# Mutations in a minibinder against a Photinus pyralis S1 motif protein

The target is the S1 motif domain-containing protein from Photinus pyralis.

Target sequence: MDLNKSLQRINAIGNAVERTVIKVRDMEVGKIYEIEKIKAISTQYGRGIVCEIAGNASIFLPQRMVKEMEENVIDQLNNLRMGVVLNGFLKNDTPKVELITIGN

Starting binder sequence: SYENMTKEEAVERLKELAKEAKERGDDIEYKALIHVLNILKTAEGKEEFLEKAFPPIFMLLDIGPISADEAVEIAEILLKIAESQ

The two are predicted to dock like this:
């Protein structure tokens, strides 16, 4: 084992700019997380939708929502004042995540 | 702590993390962790395992599905697996 490569890997993680990731299951039920920007990411493991929240935080939308959010939809949502909310869980313990418009 | 973990415990923890990601609907994280588990099956030796298994974890940290704390836990798991190869 090349110890120097192992140390470089550990140090790269420790030196990474920390971003707060809010897991959907850890969201406060009923709390509206105001979205600063919605963006799509493309990875070797698939497409994801990220909701950037105040305080350098991110919420990744469940994959079932991602399939309905093409770039034109994302552009439209980014022109609105939007929030993301956890509204409880479905029967199969699936988080019930919704995008909402925040009132005037 | 990774210091007291066996290779079998480390592999089981990695599988548990993948299962939890799948249950949350975190598909990118799930597939990345499954990819790492497959690398474990196919890699020839410690160095190949680490060289192939770390990039998926760095991608998860870089794009944001996992926190730095989660990335450290996974890195410790990968290092424990490699030490026991």
């Amino acid at each position: 084992m090349d110890l120097n490569k192992s140390l470089q890997r550990i140090n790269a993680i420790g030196n990474a700019v920390e971003r707060t990731v809010i897991k959907v299951r850890d969201m406060e039920v009923g709390k509206i997380y105001e979205i600063e920007k919605i963006k799509a990411i493309s990875t070797q493991y698939g497409r994801g939708i990220v909701c950037e929240i105040a305080g350098n935080a991110s919420i990744f939308l469940p994959q079932r929502m991602v399939k309905e959010m093409e770039e034109n939809v994302i552009d439209q949502l980014n022109n609105l004042r939007m929030g993301v909310v956890l509204n409880g869980f479905l029967k199969n313990d699936t988080p019930k995540v919704e995008l909402i418009t925040i009132g005037n | 702590s990774y210091e007291n973990m066996t290779k079998e415990e480390a592999v089981e923890r990695l599988k548990e993390l993948a299962k939890e990601a799948k249950e949350r609907g975190d598909d990118i994280e799930y597939k990345a962790l499954i990819h790492v588990l497959n690398i474990l099956k196919t890699a020839e030796g410690k160095e190949e395992f680490l060289e192939k298994a770390f990039p998926p974890i760095f991608m998860l940290l870089d794009i944001g599905p996992i926190s730095a704390d989660e990335a450290v836990e996974i890195a410790e798991i990968l290092l424990k697996i490699a030490e026991s190869q």

All structures and binding outcomes here are computational predictions, not laboratory measurements.

## Trial 1: P65->V

Binder loop residue P65 rests against target F60 and makes a backbone hydrogen bond to target K23. Under P65->V, the predicted interface becomes stronger, and this variant becomes the reference, against which the next mutation is judged. Valine keeps both contacts, and binder I28 gains target I41, perhaps because removing proline lets the loop settle differently.

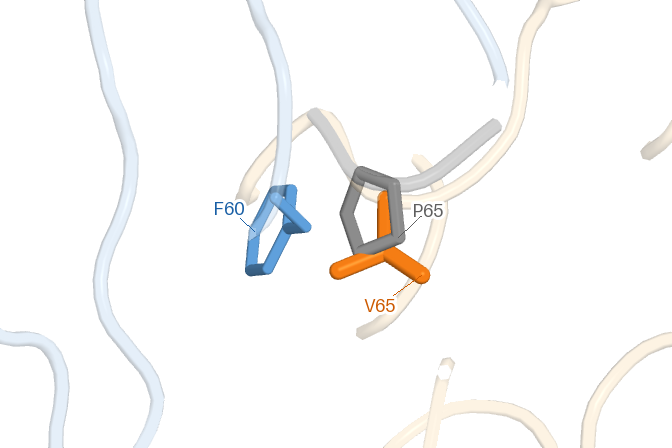
P65->V beside target F60, with the old side chain gray, the new one orange and target residues blue. Only one of the repeated predictions is pictured each time, with dashes for its possible hydrogen bonds; the discussion ignores those that don't recur across predictions.

## Trial 2: D26->N

Binder loop residue D26 only grazes target K23 and F60. The D26->N variant is predicted to be a worse binder than the reference. It has no reliable bound position, suggesting that negative charge near target K23 matters even without close contact.

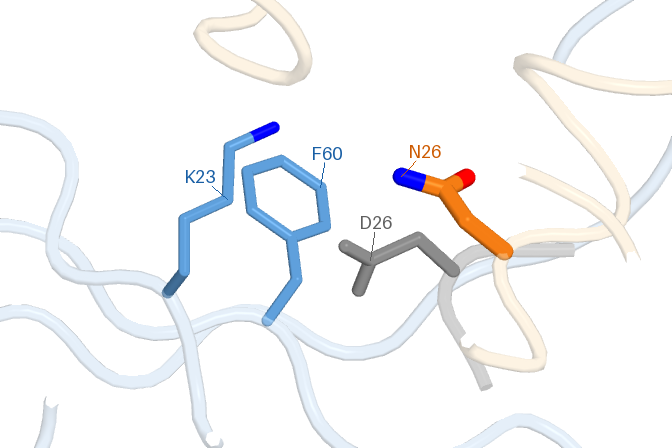
D26->N near target K23 and F60.

## Trial 3: R24->E/D26->N/S84->G

Binder R24, in helix 1, lies against the likewise positive target K23 and R25. D26 grazes target K23 and F60, while S84 in helix 4 has no stable contact. The binder carrying all three mutations is predicted to outperform the reference, and replaces it. E24 forms a salt bridge with target R25 and touches target V24. Turning repulsion into attraction plausibly offsets the loss of D26, although that mutation is not isolated here.

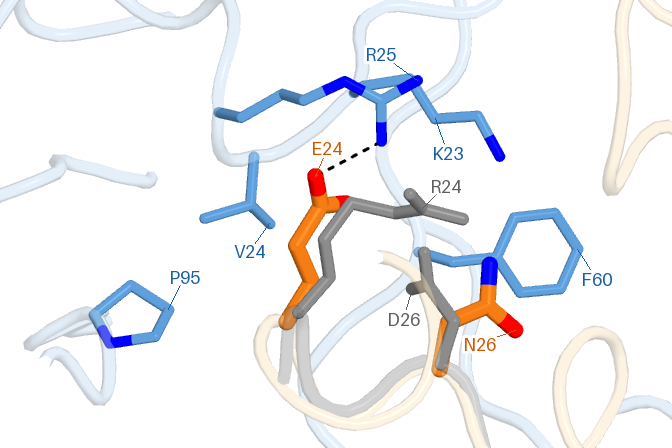
R24->E/D26->N among target K23, V24, R25, F60 and P95.

## Trial 4: E51->G

Binder E51, in helix 3, brushes target R9. With E51->G, the modelled complex seems about as tightly bound, and the reference stands. Glycine stays marginally in contact and binder A71 loses target I13; the glutamate apparently contributes little.

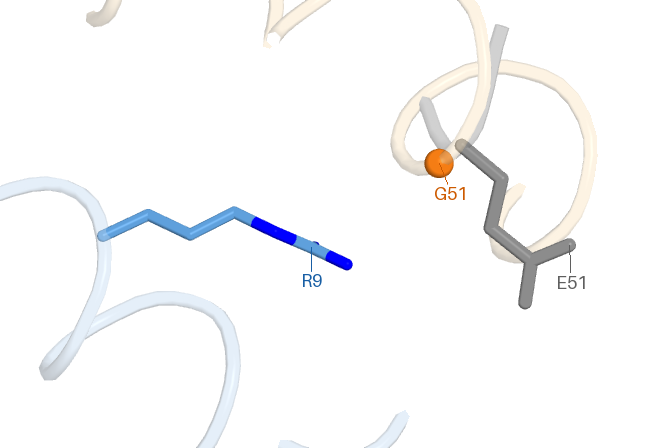
E51->G near target R9.

## Trial 5: E20->D

Binder E20, in helix 1, just reaches target R25. If the binder undergoes E20->D, its complex is expected to form about as readily, so the reference is unchanged. The shorter aspartate has no lasting contact, implying that the original one is dispensable.

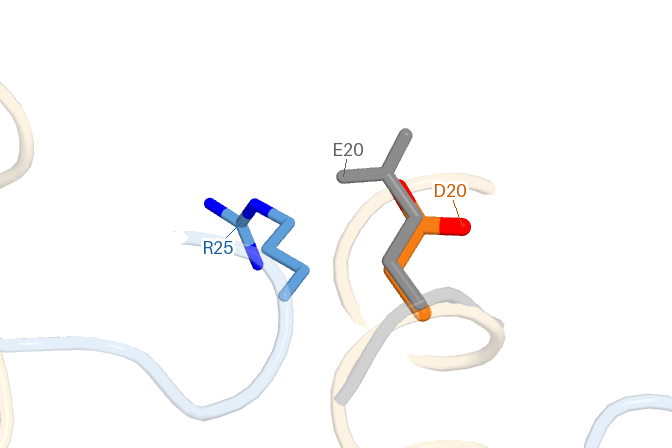
E20->D near target R25.

## Trial 6: E24->K

Binder E24 touches target V24 and pairs with target R25. In prediction, the E24->K variant looks like a far worse binder than the reference. No dependable pose emerges, probably because lysine replaces a salt bridge with repulsion from target K23 and R25.

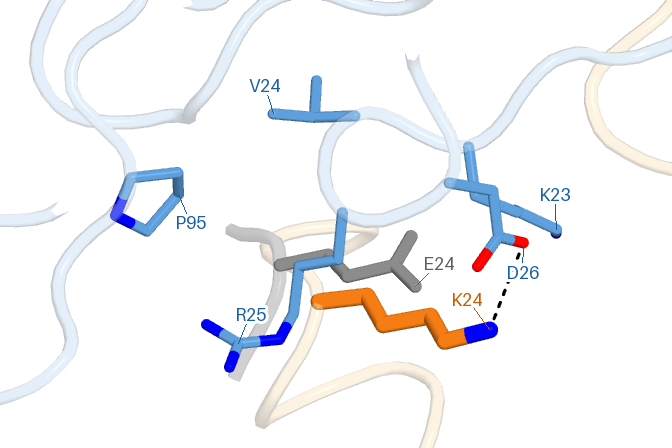
E24->K among target K23, V24, R25, D26 and P95.

## Trial 7: S67->D

Binder loop residue S67 sits against target V21. Under S67->D, the predicted interface becomes neither stronger nor weaker, and serine stays. Aspartate adds contact with target T20 and a hydrogen bond to the V21 backbone, gains that the cost of stripping water from its charge may cancel.

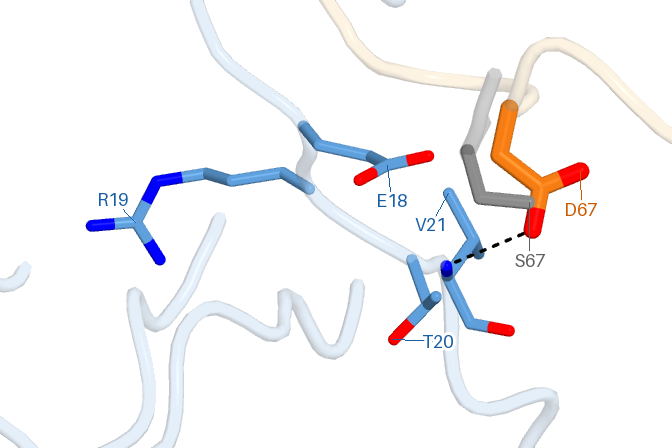
S67->D beside target E18, R19, T20 and V21.

## Trial 8: E20->G/E24->R/A32->G

Binder E20 skims target R25, E24 forms a salt bridge with it, and A32 in helix 2 meets target Y45. This variant is predicted to be a far worse binder than the reference. It cannot be placed confidently. As in trials 2 and 6, neither position 24 nor 26 is acidic, a likely cause, though the glycines may also destabilize their helices.

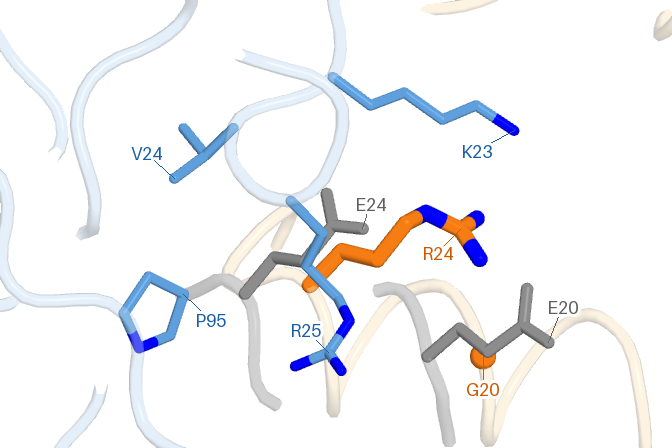
E20->G/E24->R near target K23, V24, R25 and P95.

## Trial 9: E23->K

Binder E23, in helix 1, lightly touches target D93, T94 and P95. The binder carrying E23->K outperforms the reference in predicted binding and takes its place. The contacts remain faint and do not explain the gain, but a positive charge may suit the nearby target D93.

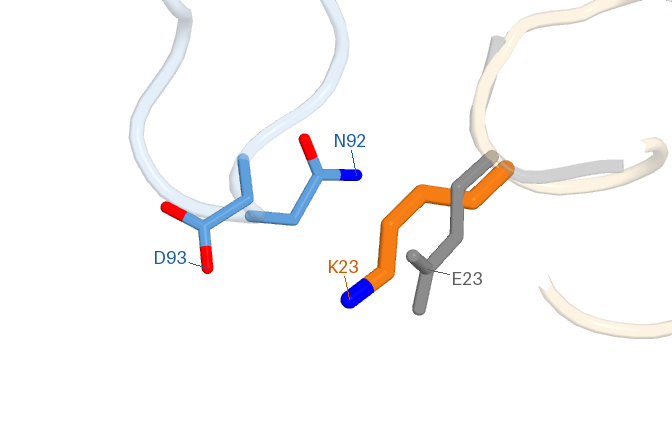
E23->K near target N92 and D93.

## Trial 10: E20->R

Binder E20 has no persistent target contact in the current reference. With E20->R, the modelled complex seems more tightly bound, and the mutation is carried forward. Arginine lies against target R25 despite their like charges. The added packing may help, but these contacts do not clearly account for the result.

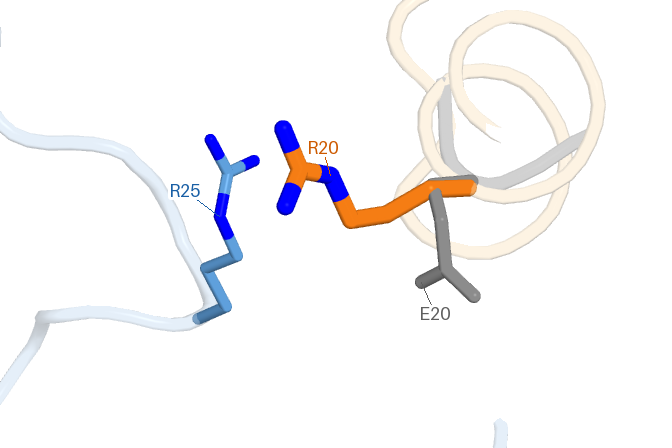
E20->R beside target R25.

## Trial 11: I63->N

Binder I63, in helix 3, packs against target I41. After I63->N, the complex is expected to form less readily, so isoleucine stays. Asparagine still meets I41, but a polar amide probably suits that hydrophobic side chain poorly. Contacts shift elsewhere, and a new salt bridge from binder K23 to target D93 does not compensate.

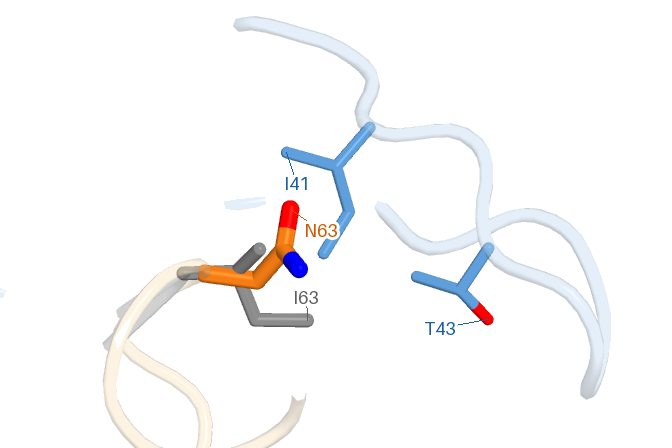
I63->N beside target I41 and T43.

## Trial 12: E29->Y

Binder E29, in helix 2, forms a salt bridge with target K23. The modelled E29->Y variant looks like a worse binder than the reference. Tyrosine scarcely contacts that lysine, and binder E70 loses its bridge to target R25. Lost charge pairing is the likely cause.

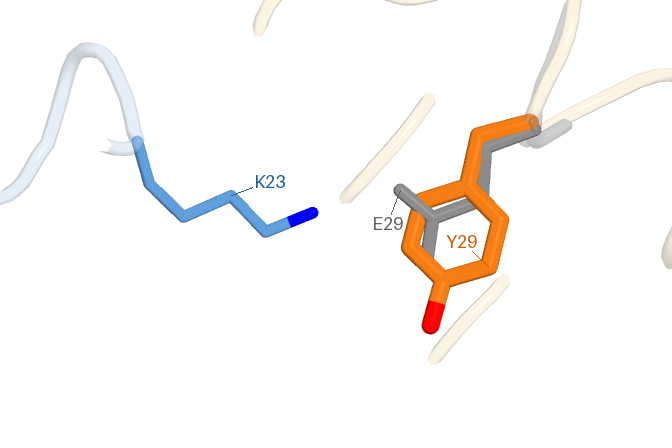
E29->Y near target K23.

## Trial 13: E70->D

Binder E70, in helix 4, forms salt bridges with target K23 and R25. Under E70->D, the predicted interface becomes weaker, and glutamate is retained. Aspartate makes neither bridge and only brushes target K23, suggesting that this position needs reach as well as charge.

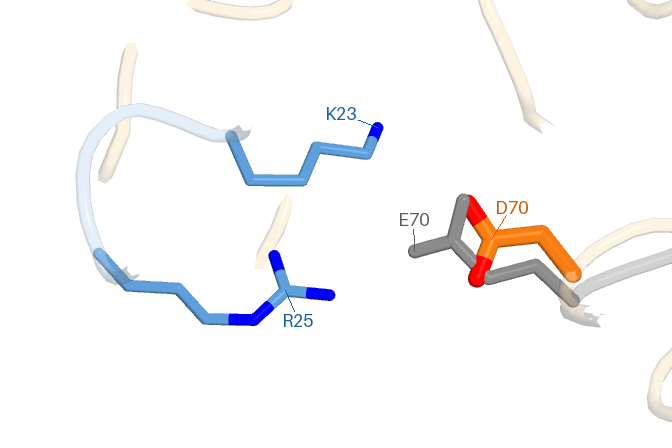
E70->D near target K23 and R25.

## Trial 14: E24->D/N26->Y/L61->F

Binder E24 pairs with target R25, N26 grazes target K23, and L61 in helix 3 contacts target I13. This variant is predicted to be a better binder and becomes the reference.

D24 keeps the salt bridge and adds target P95, while F61 stays on target I13. Y26 lies against target K23, V24 and F60 and hydrogen bonds to the V24 backbone. Binder K23 also gains a hydrogen bond to the backbone of target N92. The tyrosine ring plausibly fills space that asparagine leaves open, but the three contributions cannot be separated.

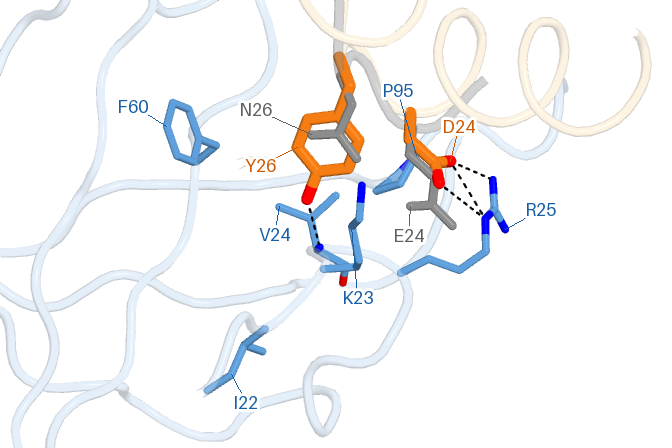
E24->D/N26->Y among target I22, K23, V24, R25, F60 and P95.

## Trial 15: D62->E

Binder D62, in helix 3, forms a salt bridge with target R9. The binder carrying D62->E roughly matches the reference in predicted binding and is not adopted. Glutamate holds no steady contact, so this bridge appears to add little.

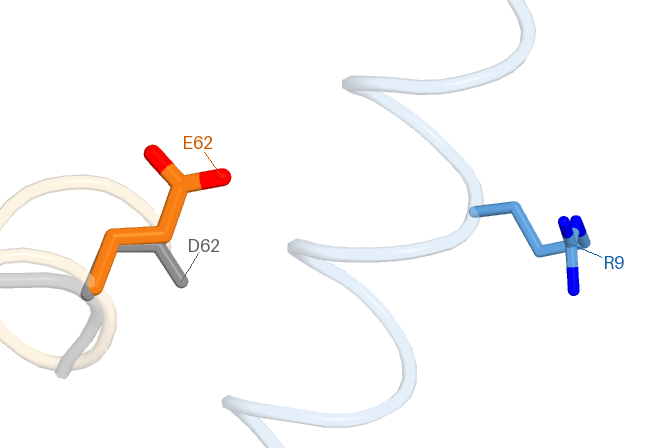
D62->E near target R9.

## Trial 16: D24->E/Y26->N/S67->G

Binder D24 contacts target R25 and P95, Y26 covers target K23, V24 and F60, and S67 meets target V21. With these mutations, the modelled complex seems more loosely bound, and the reference stands. E24 preserves the salt bridge, but N26 keeps only F60 and G67 hardly touches the target. Reduced packing across these sites probably explains the decline.

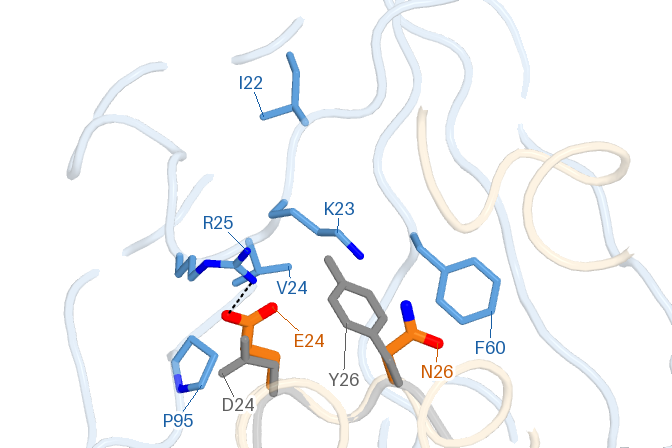
D24->E/Y26->N among target I22, K23, V24, R25, F60 and P95.

## Trial 17: Y26->N/D62->E/I63->N

Binder Y26 contacts target K23, V24 and F60, D62 pairs with target R9, and I63 rests on target I41. With all three replaced, the complex is expected to form less readily than with the reference. N26 retains only F60, E62 disengages and N63 remains on I41. Trials 11, 15 and 16 point toward the two asparagines as likelier causes than E62.

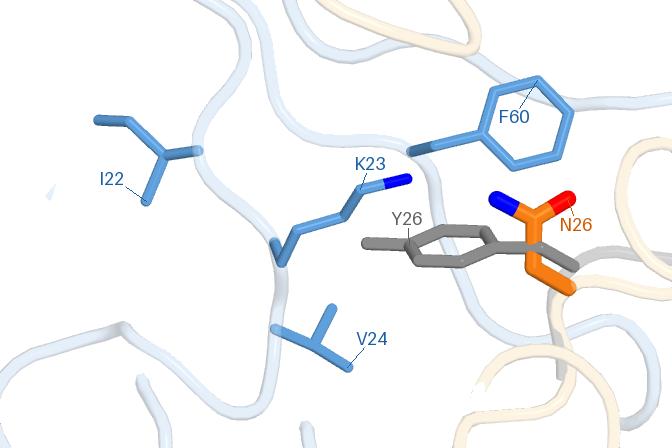
Y26->N beside target I22, K23, V24 and F60.

## Trial 18: F58->M/S67->M/L79->G

Binder F58, in helix 3, spans target M1, S6, R9, I10 and I13. S67 meets target V21, and L79 in helix 4 grazes target L7. In prediction, this variant looks like a worse binder than the reference. M58 keeps only R9 and I10, M67 adds target T20, and binder A75 loses target I10. Losing the broad aromatic ring may be responsible, although G79 could also loosen its helix.

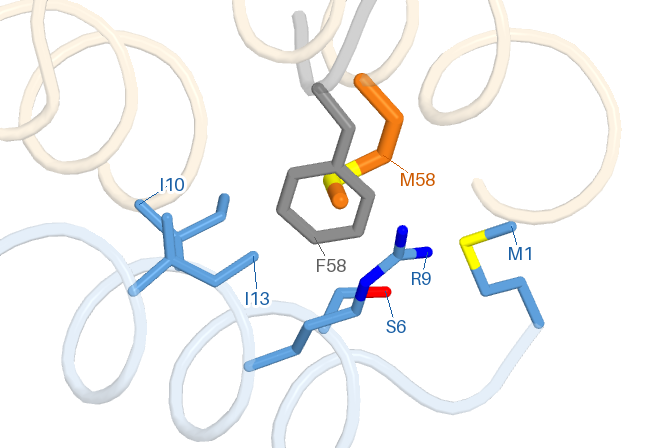
F58->M beside target M1, S6, R9, I10 and I13.

## Final design and target preferences

The best design comes from trial 14 and is predicted to bind far better than the start. It carries E20->R/E23->K/R24->D/D26->Y/L61->F/P65->V/S84->G.

Final binder sequence: SYENMTKEEAVERLKELAKRAKKDGYDIEYKALIHVLNILKTAEGKEEFLEKAFPPIFMLFDIGVISADEAVEIAEILLKIAEGQ

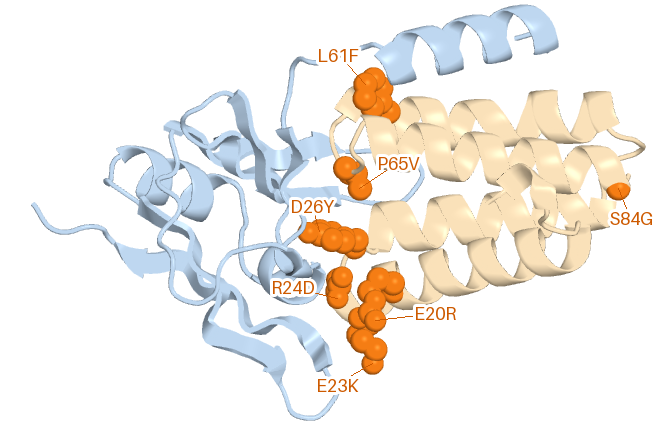
The final complex, with the target pale blue, the binder pale orange and side chains that differ from the start as orange spheres.

The predictions favor acidic binder residues around target K23 and R25: aspartate or glutamate at position 24, and glutamate at 29 and 70. Basic residues are favored at binder positions 20 and 23, both of which contact target D93 in the final complex, R20 through a salt bridge.

For packing, they favor binder V65 on target F60 and I63 on target I41. Aromatic residues at 26, against target V24 and F60, and at 58 and 61, along the target helix bearing I13, are supported only by combined mutations. Binder helix 2 also packs around target Y45, a contact not tested in isolation.

The predictions argue most strongly against a positive residue at binder position 24 without an acid at 26. They also disfavor shortening E70, replacing E29 with tyrosine and placing a polar amide at 63.